# Fitting an antibody to the strands and helices of a FeoA-like domain

An exposed strand, a patch of hydrophobic side chains and several arginines make different chemical demands on a partner: backbone groups need hydrogen bonds, nonpolar surface needs cover, and charges are costly to take out of water. All three lie together on this target, a ferrous iron transporter FeoA-like domain-containing protein from Bacillota. The binder is an antibody Fv, numbered sequentially along each chain. Every structure and outcome here is a computed estimate, not a measurement.

Target: MKLTDTNSGTQYLVEEIQLELATKRRLESLGMTEGSKIYVMRKKRNGAVIIKIRGTRFALGREIVSGIQVRERTEKRDLT

Starting design: VH: QITLKESGPTLVKPTQTLTLTCTVSGFSLTKRDIHWIRQPPGKALEWLGVIAPDLIIAYNAAFMSRLTITKDNSKNQVVLTMNNMDPVDTATYYCARQAGTTLYLDYWGQGTLVTVSS VL: DIQMTQSPSSLSASVGDRVTITCKASQDIYRKLAWYQQKPGKAPKLLIYDASSRFTGVPDRFSGSGYGTDFTFTISSLQPEDIATYFCQQGLRLPLTFGQGTKLEIK

This is the structural model for those sequences.
């Protein structure tokens, strides 16, 4: 699913970053890579999304959010 | 010549909002990330946040929602806004440029001391 | 968050001495470590990045080494102008975190 379609208060894993290479590299340098665990904090009406990765909050605009594919995390109790 | 310079008030009262401007020269804000860092008197440096060319913005979660970073590429300015100032926020505030895609800070502004008191 | 622990907290040495400062990360940061020099009342200056690479214009007497969690910063022959506080910083991930600093004084 796209990050645009996520629910606030839920954790996800980043599956793919489908953005221009320079933008993708910048996200990676700041700590968002494929396989990153993210917590969706808030979704704004303009399409921007606030997420948390470890001790950092990211404010991502609509164009950035639309290029990020995520999946829901399985509950810790359910991990094998 | 690469330069960064912080400007804004040097004295702020408790509960007020601090606004600091970082004016850059010798490079483009369309190509470089700008960080904000502070240093309380006699204490360790503390990272506040970063704004990247693509308007990817990251904040230290320890400051909750008190921080806002914006920029104007055409004016070569990055702006830090910090709400609800408290005397413990007294510090020298720096802006600094990120060295490419690595998380090192290659050029720093001179810093501006912000004192928070009645 | 990655904690950076620096030692010693202060150090006194004579001109010409070899000075060694250590920095320990709370988890593996590979070689993603920088060293900064900060003179009183001045901004930090980048000296070493990626554990061992000297930044532009940095004298040869400054060097760094290490990988993983344990890192060393060395001044091979202390000069009077090297009076400063020295900090490490991990560059692996946000939030950026800094060592507490080592205040270096000349005897």
């Amino acid at each position: 699913m796209k990050l645009t379609d996520t629910n606030s208060g839920t954790q996800y894993l980043v599956e793919e970053i489908q953005l221009e290479l320079a933008t993708k590299r910048r996200l990676e340098s700041l700590g968002m890579t494929e396989g990153s665990k993210i917590y969706v904090m808030r979704k704004k009406r303009n399409g921007a999304v606030i997420i948390k990765i470890r001790g950092t909050r990211f404010a991502l605009g609509r164009e950035i959010v639309s290029g990020i594919q995520v999946r829901e995390r399985t509950e810790k109790r359910d991990l094998t | 010549q690469i330069t960064l310079k912080e400007s804004g008030p040097t004295l702020v009262k408790p509960t007020q909002t601090l606004t600091l401007t970082c004016t850059v020269s010798g490079f483009s804000l369309t190509k470089r990330d700008i960080h904000w860092i502070r240093q309380p008197p006699g204490k360790a440096l503390e990272w506040l946040g970063v704004i990247a060319p693509d308007l990817i913005i990251a904040y230290n979660a320890a400051f909750m929602s008190r921080l806002t970073i914006t920029k104007d590429n055409s004016k070569n300015q990055v702006v830090l806004t910090m709400n609800n100032m408290d005397p413990v926020d007294t510090a020298t505030y720096y802006c600094a440029r990120q060295a490419g895609t690595t998380l090192y800070l290659d050029y720093w502004g001179q810093g501006t001391l912000v004192t928070v008191s009645s | 968050d990655i904690q950076m622990t620096q030692s010693p907290s202060s150090l006194s040495a004579s001109v010409g001495d070899r000075v060694t400062i250590t920095c320990k990360a709370s988890q593996d940061i590979y070689r993603k470590l920088a060293w900064y020099q900060q003179k009183p009342g001045k901004a930090p200056k980048l000296l070493i990045y990626d554990a061992s690479s000297r930044f532009t214009g940095v004298p040869d007497r400054f060097s760094g080494s290490g990988y993983g969690t344990d890192f060393t910063f060395t001044i091979s022959s202390l000069q009077p102008e090297d009076i400063a506080t020295y900090f490490c910083q991990q560059g692996l991930r946000l939030p950026l975190t800094f060592g507490q600093g080592t205040k270096l004084e000349i005897k």

At the start, heavy-chain Ile57, Tyr59 and Ala61 pair backbone to backbone with target Ala59, Arg57 and Gly55. Heavy-chain Asp33 and Asp54 form salt bridges with target Arg26.

## Step 1. Heavy-chain 52, 55 and 105

Putting leucine in place of Ala52, proline in place of Leu55 and phenylalanine in place of Leu105 greatly boosts predicted affinity. Leu52 reaches beyond target Arg26 to Leu30. Where Leu55 only grazes target Ala59, Pro55 makes a backbone hydrogen bond with Gly61 and rests against Gly61, Glu63 and Ile64. Phe105 makes no lasting contact. The credit cannot be divided, and all three edits enter the incumbent, the best design so far.

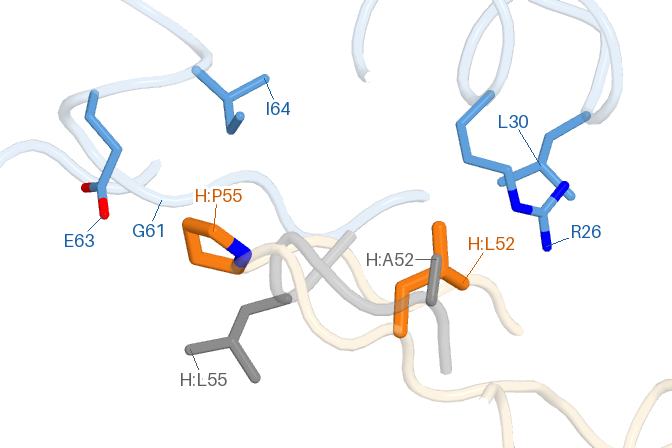
Heavy-chain Leu55 to proline and Ala52 to leucine (old side chains gray, new orange), with target Arg26, Leu30, Gly61, Glu63 and Ile64 (blue). These views use one predicted model apiece and draw its polar contacts as dashes; a bond that most other predictions lack is treated as absent in the text.

## Step 2. Heavy-chain 59

With phenylalanine in place of Tyr59, predicted binding suffers, and the incumbent stays. Backbone pairing with target Arg57 survives, but packing against that arginine disappears, as does its hydrogen bond with the heavy-chain Leu67 backbone. The tyrosine hydroxyl may help position Arg57.

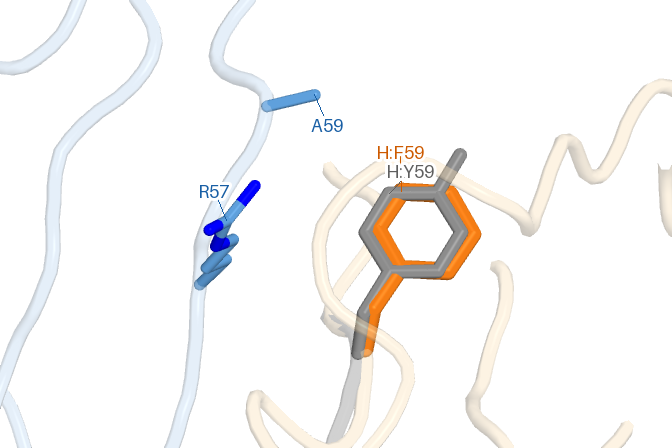
Heavy-chain Tyr59 to phenylalanine, with target Arg57 and Ala59.

## Step 3. Heavy-chain 57 and 101, light-chain 95

With leucine in place of Ile57, glutamine in place of Thr101 and glycine in place of Pro95, computed affinity falls far below the incumbent's. Previously Ile57 pairs with target Ala59, Thr101 brushes Arg26 and Pro95 covers Gly55. The variant cannot be placed reliably, so contacts cannot explain the loss.

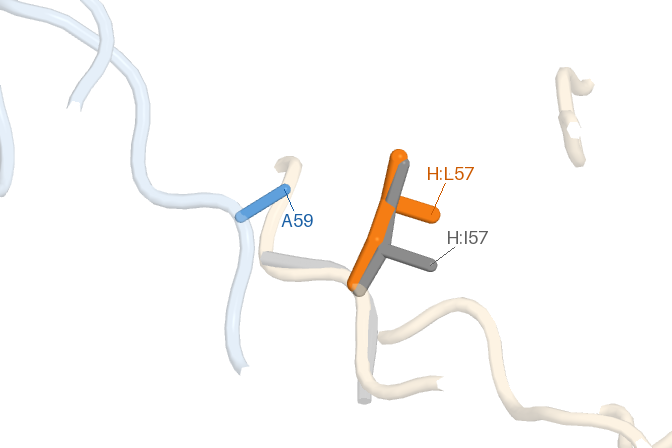
Heavy-chain Ile57 to leucine, with target Ala59.

## Step 4. Heavy-chain 55 and 59, light-chain 93

The modeled complex suggests that serine in place of Pro55, asparagine in place of Tyr59 and glutamate in place of Arg93 loosen binding greatly. Glu93 turns a like-charge encounter with target Arg54 into a salt bridge. Ser55 and Asn59 keep their backbone bonds but lose their packing, which may outweigh that gain.

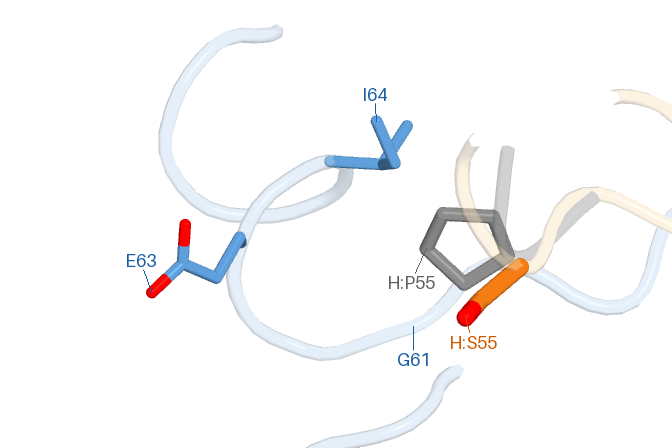
Heavy-chain Pro55 to serine, with target Gly61, Glu63 and Ile64.

## Step 5. Heavy-chain 34, 54 and 55

Putting valine in place of Ile34, glycine in place of Asp54 and leucine in place of Pro55 severely compromises predicted affinity. Gly54 cannot keep aspartate's hydrogen bond to target Thr23, and Leu55 bonds with target Gly61 without reproducing proline's packing. Position 34 stays out of contact. The loop plausibly becomes too flexible.

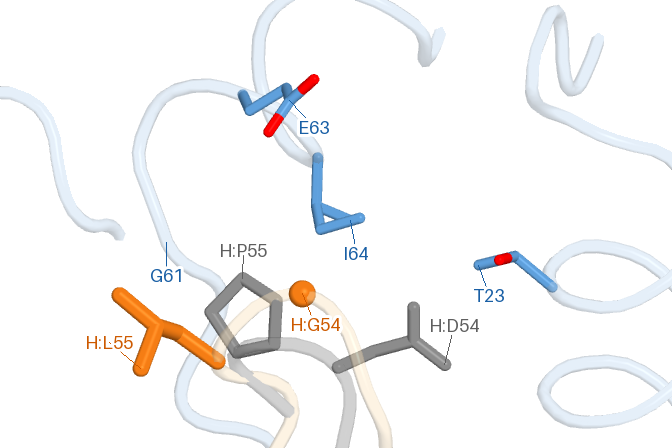
Heavy-chain Pro55 to leucine and Asp54 to glycine, with target Thr23, Gly61, Glu63 and Ile64.

## Step 6. Heavy-chain 55, 56 and 98

With asparagine in place of Pro55, valine in place of Ile56 and serine in place of Gln98, predicted binding suffers badly. Val56 keeps isoleucine's partners, while Asn55 trades packing for a hydrogen bond to target Glu63. Target Arg26 loses both its hydrogen bond with heavy-chain Gln98 and its salt bridge with Asp33.

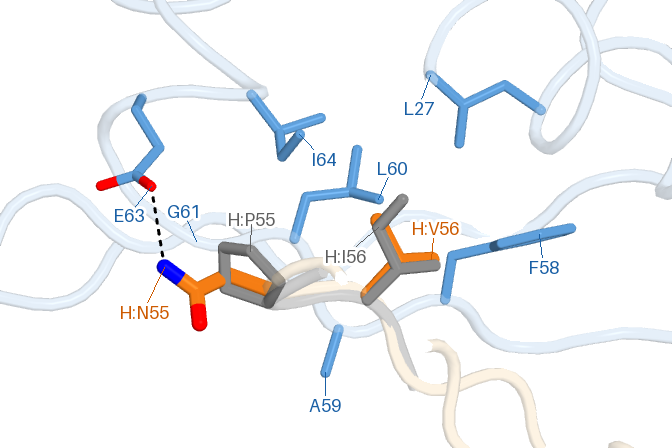
Heavy-chain Ile56 to valine and Pro55 to asparagine, with target Leu27, Leu60, Gly61, Glu63 and Ile64.

## Step 7. Heavy-chain 52, 55 and 98

With alanine in place of Leu52, glycine in place of Pro55 and leucine in place of Gln98, affinity declines steeply in silico. Ala52 falls short of target Leu30, Gly55 gives up both packing and the bond with target Gly61, and the nonpolar Leu98 side chain cannot hydrogen-bond to target Arg26.

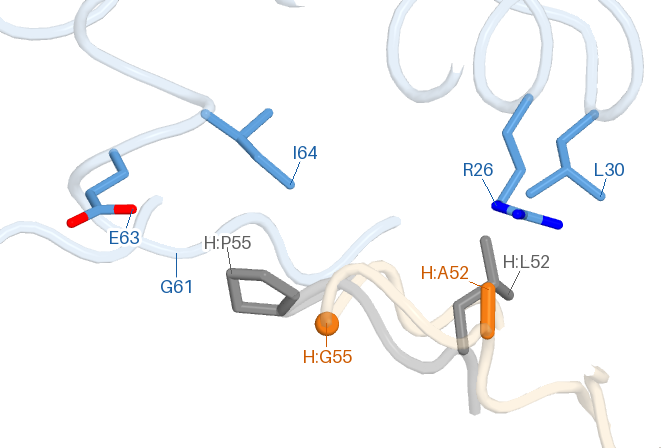
Heavy-chain Pro55 to glycine and Leu52 to alanine, with target Arg26, Leu30, Gly61, Glu63 and Ile64.

## Step 8. Heavy-chain 56

Modeling suggests that tryptophan in place of Ile56 loosens binding greatly. Isoleucine nestles among target Leu27, Leu60 and Ile64, whereas the variant finds no dependable binding arrangement. The indole is probably too large for this patch.

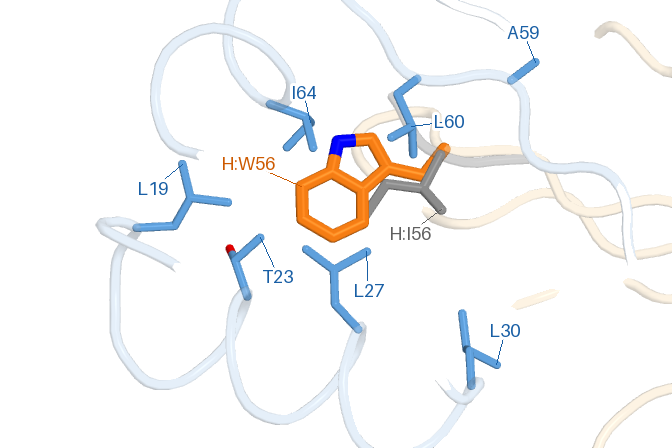
Heavy-chain Ile56 to tryptophan, overlaid on the incumbent's pose, with target Leu27, Leu60 and Ile64.

## Step 9. Heavy-chain 56, 59 and 101

Putting leucine in place of Ile56, glutamate in place of Tyr59 and glutamine in place of Thr101 severely compromises predicted affinity. Leu56 adds contact with target Phe58, Glu59 trades packing for a salt bridge with target Arg57, and Gln101 only skims the surface. Heavy-chain Pro55 loses target Glu63 and Ile64, suggesting that the new contacts come at the expense of fit.

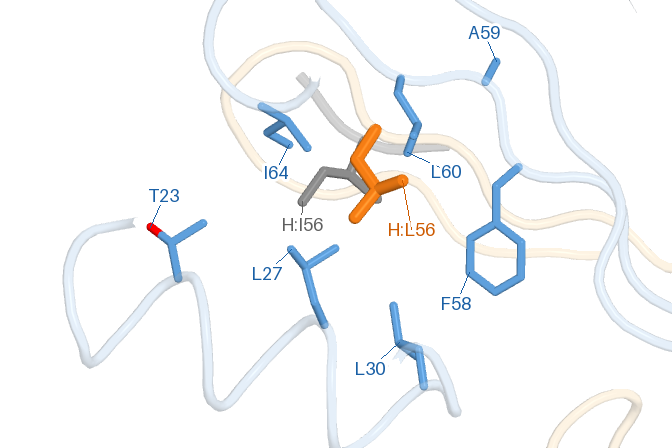
Heavy-chain Ile56 to leucine, with target Leu27, Phe58, Leu60 and Ile64.

## Step 10. Heavy-chain 59

With glutamate in place of Tyr59 as the sole edit, predicted binding suffers badly. Backbone pairing persists, but no salt bridge forms this time, and target Arg57 loses the ring's packing and its bond to heavy-chain Leu67. Opposite charge appears a poor substitute for tyrosine. The incumbent remains that of step 1.

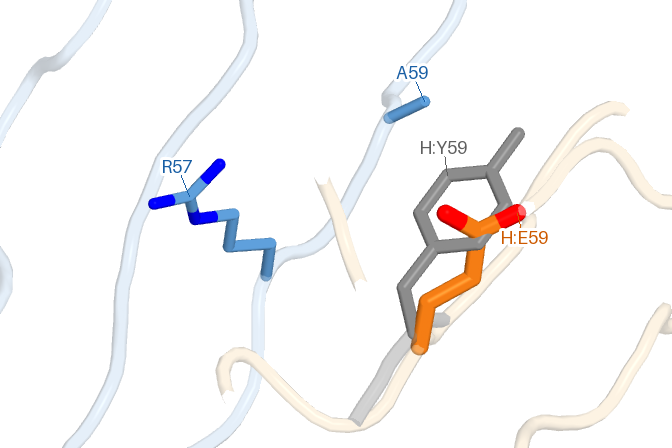
Heavy-chain Tyr59 to glutamate, with target Arg57 and Ala59.

## Step 11. Heavy-chain 53, 54 and 99

With valine in place of Pro53, isoleucine in place of Asp54 and leucine in place of Ala99, computed affinity improves over the incumbent, and all three edits are kept. Ile54 exchanges a hydrogen bond to target Thr23 for packing against Arg26, and light-chain Leu94 gains target Phe58. Positions 53 and 99 make no lasting contact, so any contribution from them is presumably indirect.

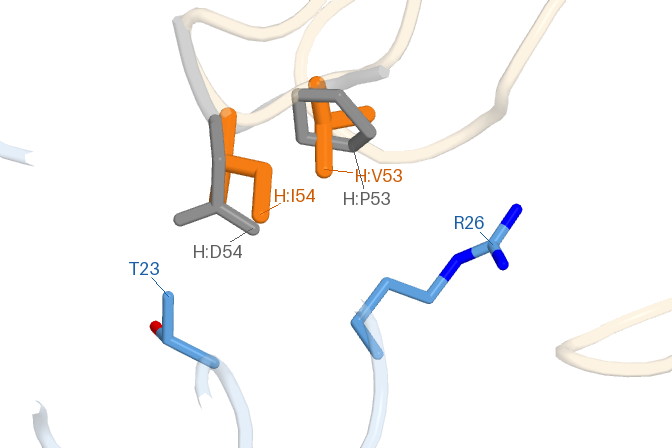
Heavy-chain Asp54 to isoleucine and Pro53 to valine, with target Thr23 and Arg26.

## Step 12. Light-chain 94

The modeled complex suggests that tryptophan in place of Leu94 loosens binding greatly. Both side chains meet target Leu30, Thr56 and Phe58, but the backbone hydrogen bond to Thr56 is lost. The larger ring may push the backbone out of position.

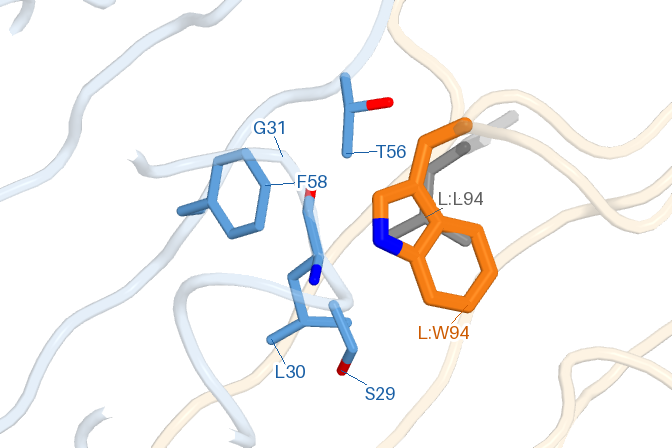
Light-chain Leu94 to tryptophan, with target Leu30, Thr56 and Phe58.

## Step 13. Light-chain 92

Valine in place of Leu92 leaves predicted affinity about the same, and the incumbent stays. Either residue merely brushes target Ser29, so little seems at stake.

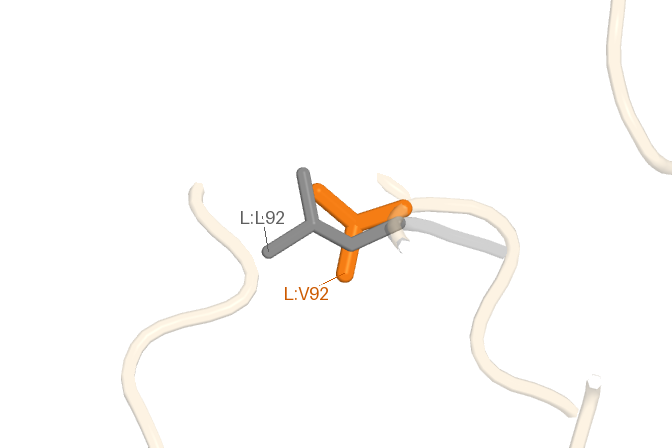
Light-chain Leu92 to valine, with no target residue near enough to draw.

## Step 14. Heavy-chain 56 and 59, light-chain 94

With asparagine in place of Ile56, leucine in place of Tyr59 and valine in place of Leu94, predicted binding suffers badly. Polar Asn56 bonds to the target Gly61 backbone but abandons Leu27 and Ile64, while heavy-chain Pro55 loses its own bond to that glycine. Leu59 no longer leans against target Arg57, and Val94 misses target Phe58.

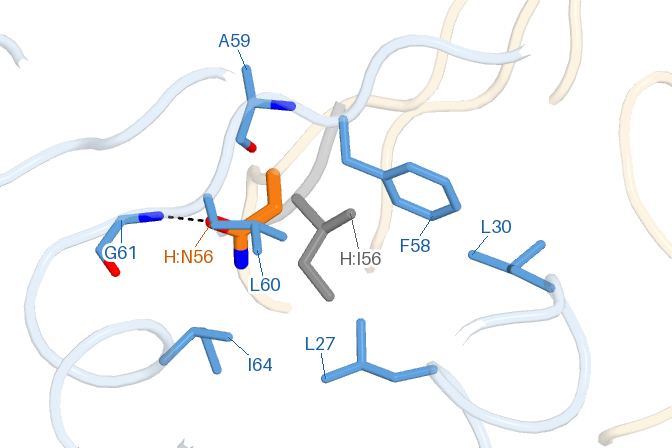
Heavy-chain Ile56 to asparagine, with target Leu27, Leu60, Gly61 and Ile64.

## Step 15. Heavy-chain 98

With glutamate in place of Gln98, affinity improves in silico, and the edit is kept. A hydrogen bond to target Arg26 becomes a salt bridge, and heavy-chain Thr101 gains packing and a backbone hydrogen bond with the same arginine. Glutamate probably suits because it adds complementary charge while preserving glutamine's reach.

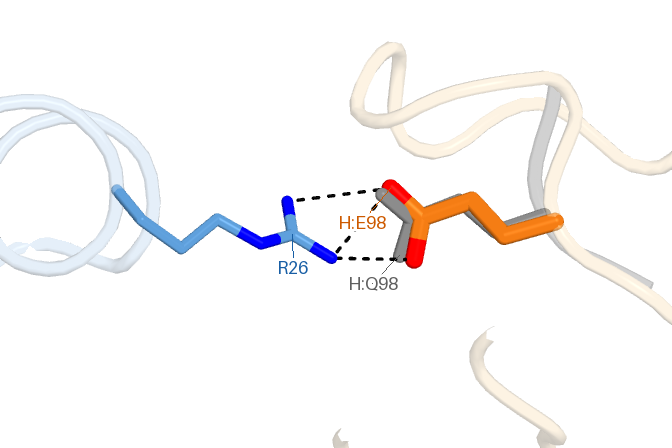
Heavy-chain Gln98 to glutamate, with target Arg26.

## What this target wants

The best design combines the edits of steps 1, 11 and 15. It has a confidently modeled interface and is predicted to bind far better than the start.

Final design: VH: QITLKESGPTLVKPTQTLTLTCTVSGFSLTKRDIHWIRQPPGKALEWLGVILVIPIIAYNAAFMSRLTITKDNSKNQVVLTMNNMDPVDTATYYCARELGTTLYFDYWGQGTLVTVSS VL: DIQMTQSPSSLSASVGDRVTITCKASQDIYRKLAWYQQKPGKAPKLLIYDASSRFTGVPDRFSGSGYGTDFTFTISSLQPEDIATYFCQQGLRLPLTFGQGTKLEIK

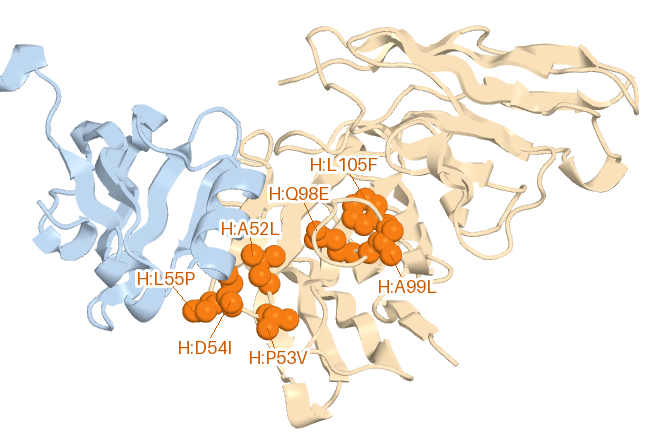
The final complex, target pale blue and binder pale orange, with side chains that differ from the start as orange spheres.

The predictions favor backbone pairing from heavy-chain 55, 57, 59 and 61, supported by closely fitted side chains: proline at 55, isoleucine at 56 for the hydrophobic patch, and tyrosine at 59 against target Arg57. They favor carboxylates at heavy-chain 33 and 98 around target Arg26, with leucine at heavy-chain 52 alongside, and leucine at light-chain 94 over target Leu30, Thr56 and Phe58. The preferences at heavy-chain 52 and 55 rest on combined edits, and that at 33 on contacts alone.

They disfavor tryptophan at heavy-chain 56 or light-chain 94, removing the hydroxyl of heavy-chain Tyr59, and combinations that gain a polar contact while surrendering close packing.